# Side-chain replacements in a nanobody against an actinomycete carrier domain

The starting design is a 114-residue nanobody (VHH) that does not settle into any well-defined position on its target, a carrier domain-containing protein from Actinomycetes. All structures and binding outcomes here are computer predictions, not measurements.

Target: MTPAEIAALMREITEVDEIGVDDDFFHAGGKSWDALSLLVILAERSDVKLSLLDVFHTRTPSRLADLIAHRSVTER

Starting nanobody: QVQLVESGGGLVQAEGSLRLSCLVSGDISSSYVPGWYRQAPGKQREFVARIFPGGITGYADSVRGRFTISKDNSKKTLYLQMGSLQPEDTAVYYCRLIGRSFYWGQGTQVTVSS

Backbone model:
Amino acid sequence: MTPAEIAALMREITEVDEIGVDDDFFHAGGKSWDALSLLVILAERSDVKLSLLDVFHTRTPSRLADLIAHRSVTER
Amino acid sequence: QVQLVESGGGLVQAEGSLRLSCLVSGDISSSYVPGWYRQAPGKQREFVARIFPGGITGYADSVRGRFTISKDNSKKTLYLQMGSLQPEDTAVYYCRLIGRSFYWGQGTQVTVSS
Repeated sequence: MTPAEIAALMREITEVDEIGVDDDFFHAGGKSWDALSLLVILAERSDVKLSLLDVFHTRTPSRLADLIAHRSVTER
Repeated sequence: QVQLVESGGGLVQAEGSLRLSCLVSGDISSSYVPGWYRQAPGKQREFVARIFPGGITGYADSVRGRFTISKDNSKKTLYLQMGSLQPEDTAVYYCRLIGRSFYWGQGTQVTVSS
């Protein structure tokens, strides 16, 4: 998944139109259950196992996309 | 295509109860997050409740302890049990699915009189 795709999901889930690829999801208005909703969708789309802690540590679409890409390679 | 049809709204006195239903029709992937939202006249739509895979629930602070979200997968139906209703709960209530795609219902009016 790309940073742009993750940002779009975050905007849909939170209904905050201004989340860009380098914006902190939680500073922009994301809540714990928004992060959990994001995890459900990402698990469906990427086949990569993520946790709330992963979202909490990466915080931005760009950094979360990097984490997903890294884990996709290491799960072969 | 997925369609959502809410029912169970109506007029109720303060401190009363209502149970809203949302019938989900069409093809559904296995991973959706069902939820309820509401919109009072002249206000922005706000989150009410969400139920996650595995049964974890989340509630807005304004409804926690009074509302209960549940689902029946065999009937493809999402529920919102609303208790201790107050006039400020008056709104159009929408069900929503979040997943591979995003879906909204048409809404059902809940009116709480004092």

Numbering is sequential along each chain, not by an antibody scheme. Each variant is compared with the baseline, the best design so far, and replaced residues always belong to the nanobody.

## Ser31→Ile + Gly58→Phe + Ser101→Asp

This variant is predicted to bind better and becomes the baseline. A pose now emerges: Phe58 in CDR2 lies against target Trp33, Ile31 in CDR1 grazes target Val40 and Glu44, and Asp101 in CDR3 has no consistent partner. The aromatic pairing plausibly helps, but the three contributions cannot be separated.

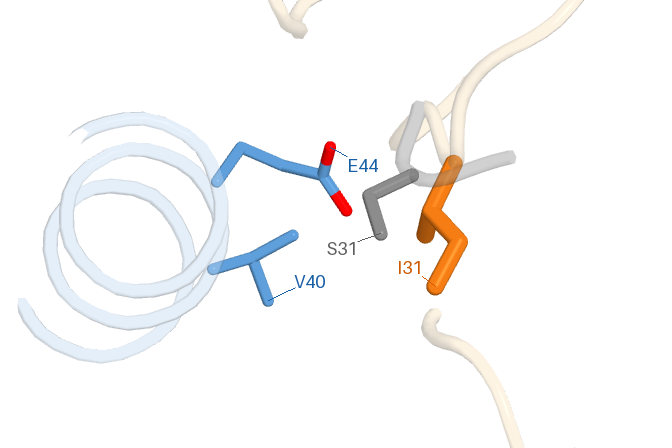
Ser31→Ile near target Val40 and Glu44, with the old side chain gray, the new one orange and target residues blue. These views use one predicted model apiece and draw its polar contacts as dashes; only those that persist from model to model count as bonds in the text.

## Ile31→Val

Predicted affinity is essentially unchanged, so Ile31 stays. Valine rests against target Glu44, whereas isoleucine skims both Glu44 and Val40. The extra carbon seems to matter little.

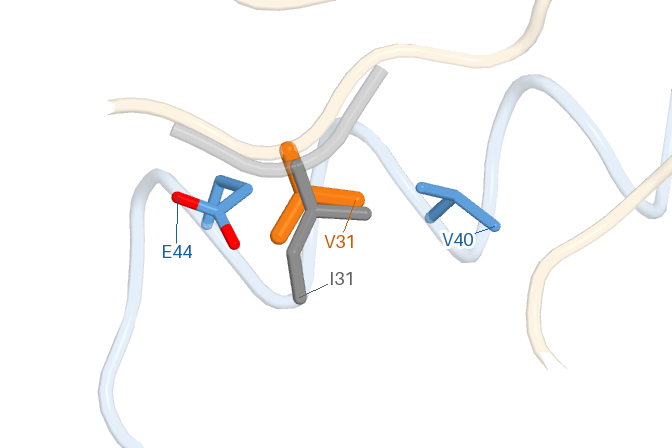
Ile31→Val beside target Val40 and Glu44.

## Ser30→Arg + Val33→Asn + Arg50→Lys

Together these are expected to reduce affinity, and the pose becomes uncertain. In the baseline, Ser30 brushes target Glu44, Val33 in CDR1 sits on target Val40, and Arg50 in CDR2 forms a salt bridge with target Asp34 and a hydrogen bond to Ser37. Putting polar asparagine against a valine is one possible cost.

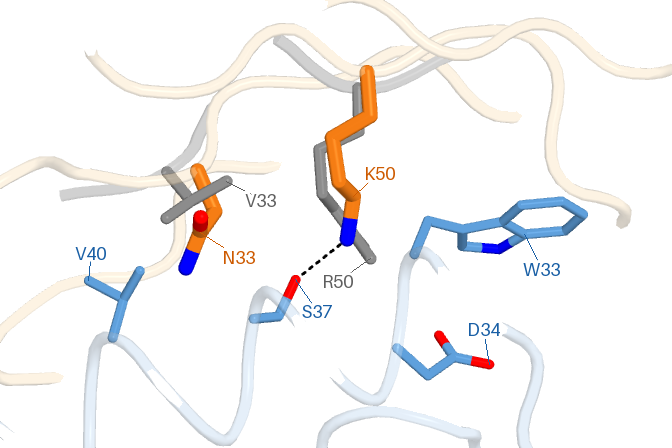
Arg50→Lys and Val33→Asn with target Trp33, Asp34, Ser37 and Val40.

## Phe52→His + Gly99→Met + Phe102→Lys

The result is expected to be a weaker binder, with no reliable placement. Phe52 in CDR2 normally covers target Trp33, Leu36, Ser37 and Val40, while Phe102 in CDR3 covers target Leu9, Glu12, Ile13 and Ile41. Both largely nonpolar patches probably suit phenylalanine better than polar groups. Methionine also adds bulk where Gly99 skims target Ile41 and Arg45.

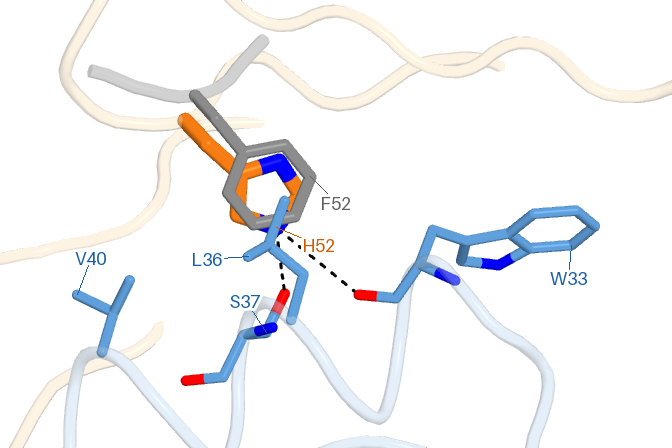
Phe52→His among target Trp33, Leu36, Ser37 and Val40.

## Arg50→Tyr

Tyrosine here is predicted to bind worse and leaves the pose unresolved. It can donate a hydrogen bond, but it cannot reproduce arginine's salt bridge to target Asp34, which suggests that positive charge is useful here.

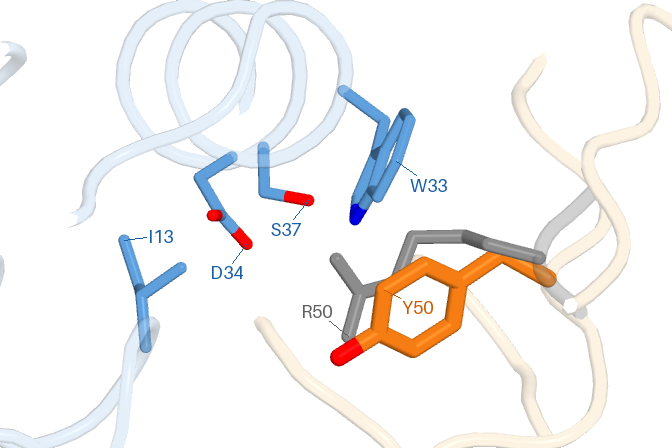
Arg50→Tyr near target Trp33, Asp34 and Ser37.

## Ser30→Asn + Arg50→Gly + Phe52→Lys

Predicted affinity is lower, again without a dependable pose. Glycine removes the side chain that reaches target Asp34 and Ser37, and lysine brings charge to the patch around target Leu36 and Val40. Either probably outweighs altering Ser30's faint contact.

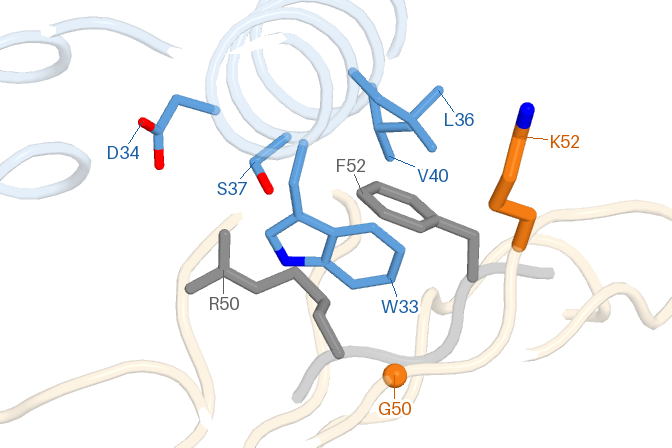
Phe52→Lys and Arg50→Gly facing target Trp33, Asp34, Leu36, Ser37 and Val40.

## Arg50→Lys

On its own, this replacement is expected to enhance affinity, and it joins the baseline. Lysine keeps both the salt bridge to target Asp34 and the hydrogen bond to Ser37, so the contacts do not explain the gain. The earlier loss with Lys50 therefore probably involves Arg30, Asn33 or both.

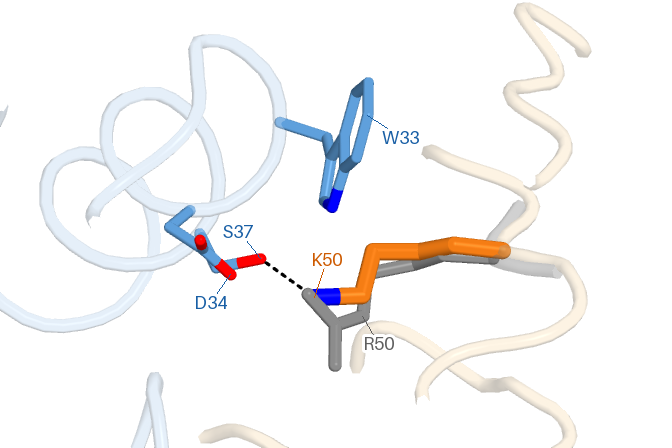
Arg50→Lys beside target Trp33, Asp34 and Ser37.

## Gly99→Ala

This variant is predicted to bind worse. Like glycine, alanine only grazes target Ile41, but its CDR3 neighbours change partners. Ile98 meets target Ser37, Arg100 hydrogen-bonds to the target Glu44 backbone, and Asp101 pairs with target Arg45, while Arg96 loses its salt bridge to target Glu12. More new contacts need not mean a better interface.

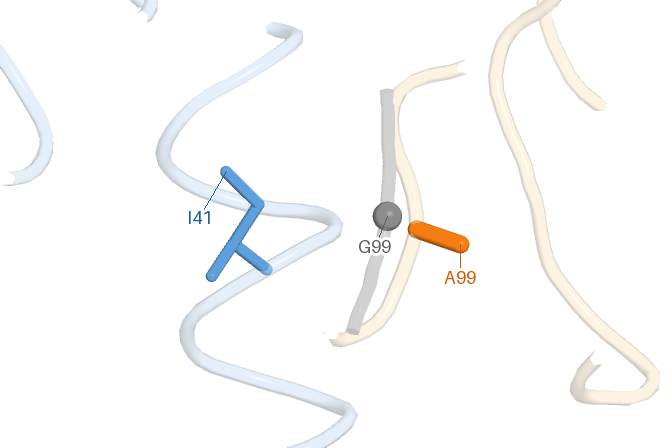
Gly99→Ala next to target Ile41.

## Ile31→Lys + Phe52→Arg + Phe102→Glu

Predicted affinity is far lower, and no clear pose remains. Three hydrophobic side chains become charged. Both phenylalanine patches lose their rings, and Glu102 may also be repelled by target Glu12.

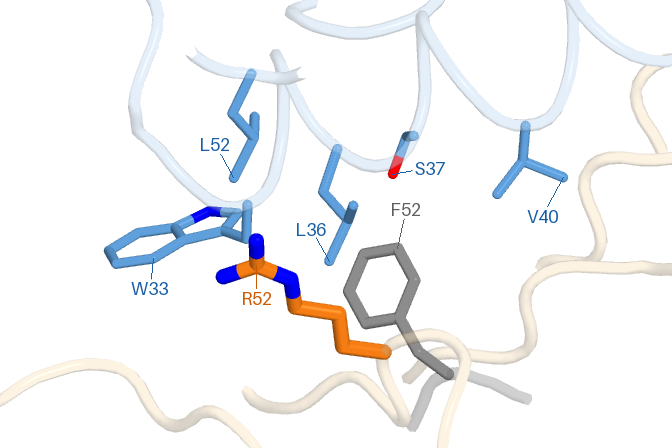
Phe52→Arg, laid onto the earlier design's pose, with target Trp33, Leu36, Ser37 and Val40.

## Ser30→Asp + Phe58→Tyr + Arg96→Lys

This trio is expected to be a much weaker binder and has no settled position. Arg96 normally bridges to target Glu12 and hydrogen-bonds to the backbone of Glu12 and Ile13, a network that lysine's single amino group may not sustain. Asp30 also puts negative charge near target Glu44, and Tyr58 adds a hydroxyl to the ring lying on target Trp33 and Leu36.

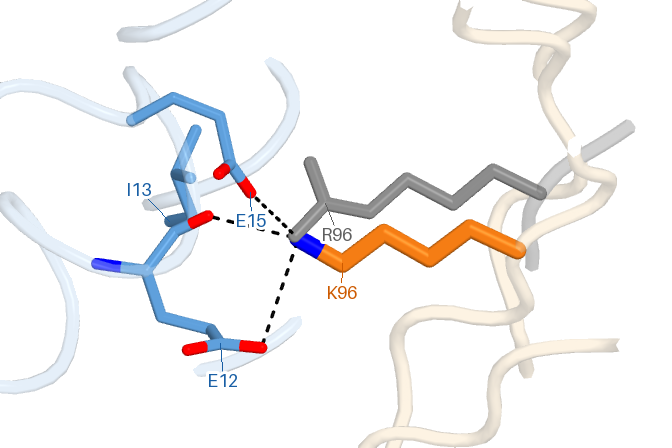
Arg96→Lys near target Glu12, Ile13 and Glu15.

## Lys50→Tyr + Phe52→Trp + Arg96→Tyr

These replacements are expected to reduce affinity sharply, and the pose is undefined. The tyrosines remove the positive charges facing target Asp34 and Glu12, while tryptophan may be too large for Phe52's place on the helix.

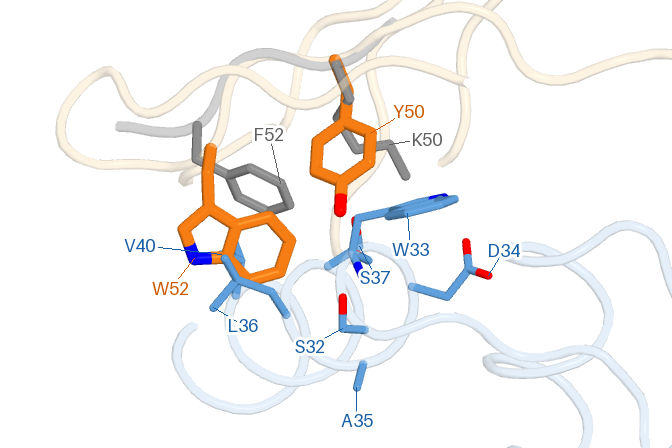
Phe52→Trp and Lys50→Tyr, laid onto the earlier design's pose, with target Trp33, Asp34, Leu36, Ser37 and Val40.

## Val33→Ala

Trimming this valine gives lower predicted affinity. Alanine leaves target Val40 and just reaches Ser37, while the nanobody's Tyr32 settles onto target Val40 and Glu44. Lys50 loses its bonds to target Asp34 and Ser37, so in this setting Val33 may help position CDR2.

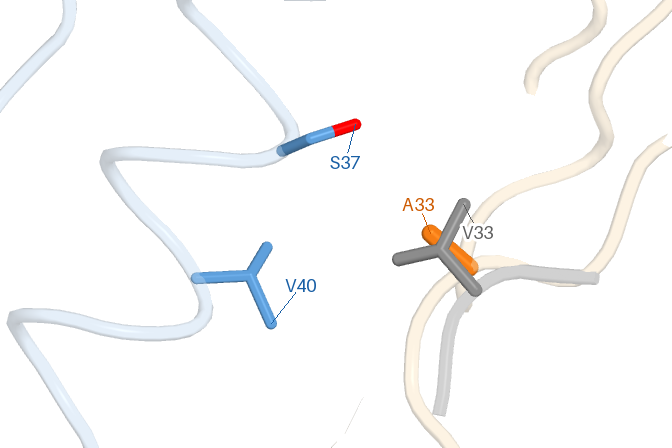
Val33→Ala with target Ser37 and Val40.

## Gly99→Ile

With isoleucine, the nanobody is predicted to bind far worse. The larger side chain still only brushes target Ile41. Meanwhile, Lys50 loses its salt bridge to target Asp34 and Arg96 its hydrogen bond to the target Ile13 backbone. Bulk here seems to disturb other contacts without adding packing.

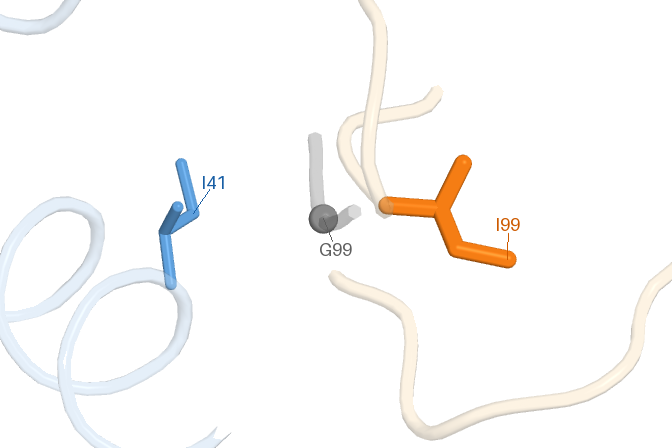
Gly99→Ile beside target Ile41.

## Ser30→Leu + Phe52→Ile + Phe102→Pro

A much weaker binder is expected, with no trustworthy pose. The new residues are all nonpolar, but isoleucine lacks Phe52's flat face, and proline removes the ring on target Leu9 and Ile13 while constraining CDR3. Hydrophobicity alone appears insufficient.

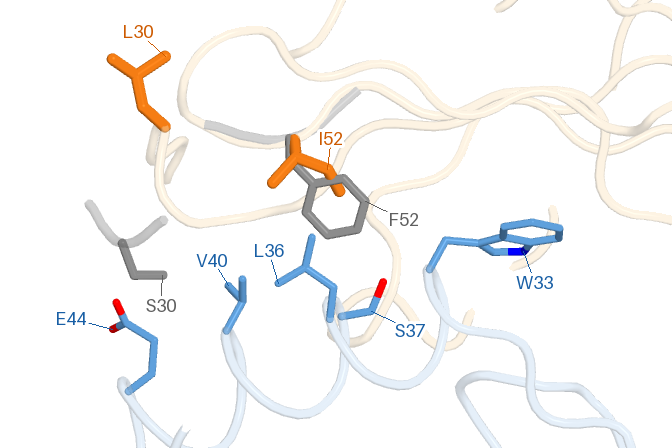
Phe52→Ile and Ser30→Leu, laid onto the earlier design's pose, with target Trp33, Leu36, Val40 and Glu44.

## Phe52→Leu + Phe58→Glu + Phe102→His

Predicted affinity falls steeply, and the placement is uncertain. Three packing phenylalanines go at once. Glu58 brings charge to target Trp33 and Leu36, and the smaller Leu52 and more polar His102 probably cover their patches less well.

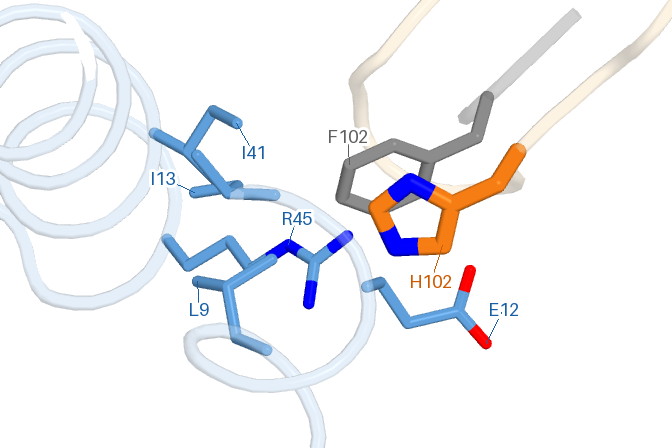
Phe102→His among target Leu9, Glu12, Ile13, Ile41 and Arg45.

## Lys50→Arg + Phe58→Gly + Arg100→Pro

This combination is predicted to bind much worse and lacks a firm pose. It undoes the favorable lysine and strips the ring from target Trp33 and Leu36. Proline may also distort the backbone where Arg100 hydrogen-bonds to target Arg45.

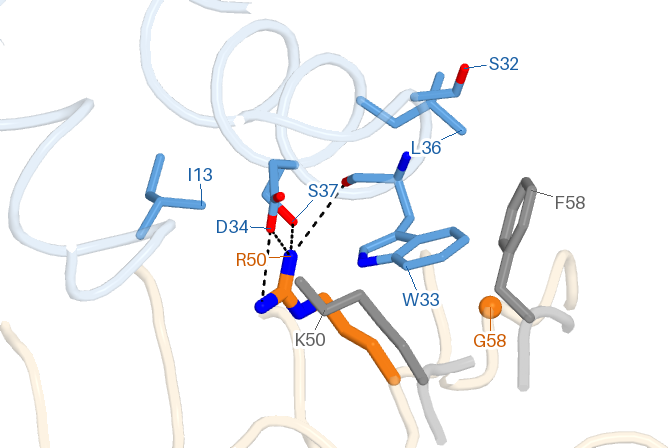
Lys50→Arg and Phe58→Gly near target Trp33, Asp34, Leu36 and Ser37.

## Ile31→Asn + Tyr32→Asn + Gly99→Ala

Predicted affinity is higher, and all three enter the baseline. Asn31 packs against and hydrogen-bonds to target Glu44, which isoleucine only skimmed. Asn32 grazes target Val40, where tyrosine had no regular contact, and Ala99 brushes target Ile41 and Glu44.

The nanobody's Ser29 and Arg100 also gain hydrogen bonds to target Glu44, the latter to its backbone, although Arg96 loses its salt bridge to target Glu12. Since Ala99 is unfavorable alone, the gain plausibly depends on the more polar CDR1 engaging Glu44.

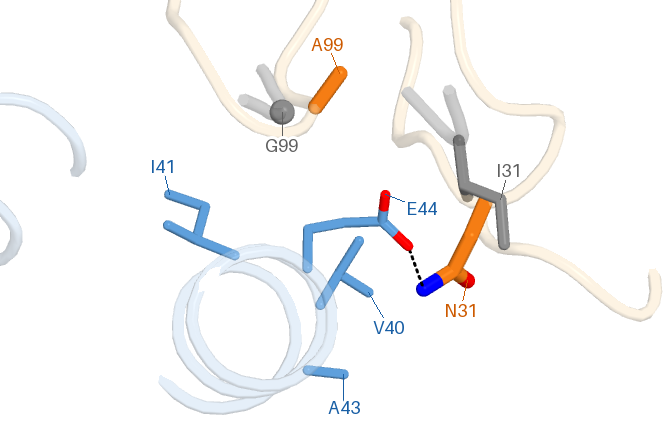
Ile31→Asn and Gly99→Ala with target Val40, Ile41, Ala43 and Glu44.

## Ile28→Val + Val33→Ala + Gly54→Asn

Binding is predicted to stay about the same, so the baseline is kept. Positions 28 and 54 have no lasting target contact before or after. Ala33 loosens its hold on target Val40, which Phe52 now covers, while Lys50 loses target Trp33 and Ser37 and Ile98 loses target Ile41. Why Ala33 is tolerated this time is unclear.

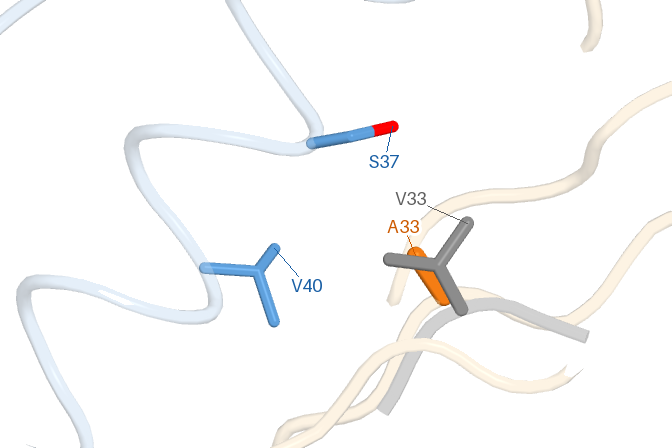
Val33→Ala near target Ser37 and Val40.

## Asn31→Ser + Phe52→Leu + Ala99→Phe

This set is expected to reduce affinity greatly, leaving no convincing pose. Serine shortens a hydrogen-bond partner of target Glu44, leucine removes the ring from target Trp33 and Leu36, and phenylalanine adds bulk where isoleucine already fares poorly. Any of them could contribute.

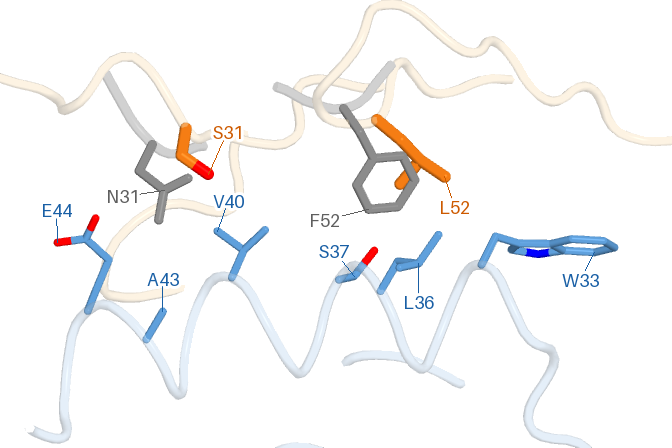
Phe52→Leu and Asn31→Ser with target Trp33, Leu36, Ser37, Val40 and Glu44.

## The final design and what the target wants

The best design carries Ser31→Asn + Tyr32→Asn + Arg50→Lys + Gly58→Phe + Gly99→Ala + Ser101→Asp. It is predicted to bind far better than the start, with moderate confidence in its mostly helical site.

Final nanobody: QVQLVESGGGLVQAEGSLRLSCLVSGDISSNNVPGWYRQAPGKQREFVAKIFPGGITFYADSVRGRFTISKDNSKKTLYLQMGSLQPEDTAVYYCRLIARDFYWGQGTQVTVSS

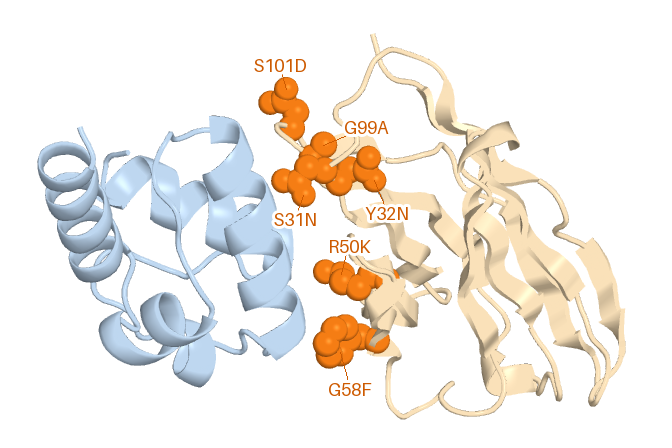
The final complex, with the target pale blue, the nanobody pale orange and side chains that differ from the start as orange spheres.

The predictions favor aromatic cover on two patches. The nanobody's Phe52 and Phe58, with framework Phe47, gather around target Trp33 and Leu36, and Val33 sits nearby on target Val40. Phe102 covers target Leu9, Ile13 and Ile41, with Ile98 also on Ile41. Every variant replacing Phe52 or Phe102 is predicted to bind worse, though neither is ever changed alone.

Around these patches, the predictions favor specific polar partners. Position 50 does best with lysine, which in the final model lies on target Trp33 and hydrogen-bonds to Ser37, without the earlier Asp34 salt bridge. Arg96 holds the target backbone at Glu12 and Ile13, and Ser29, Asn31 and Arg100 converge on target Glu44. Asp101 pairs with target Arg45, while the nanobody's own framework Arg45 and Trp104 meet target Glu15.

The changes to avoid, by these predictions, are charged or polar replacements for the packing phenylalanines, loss of positive charge at 50 or 96, and bulk at 99. Even alanine at 33 or 99 depends on the surrounding sequence, so it is best judged together with its neighbours.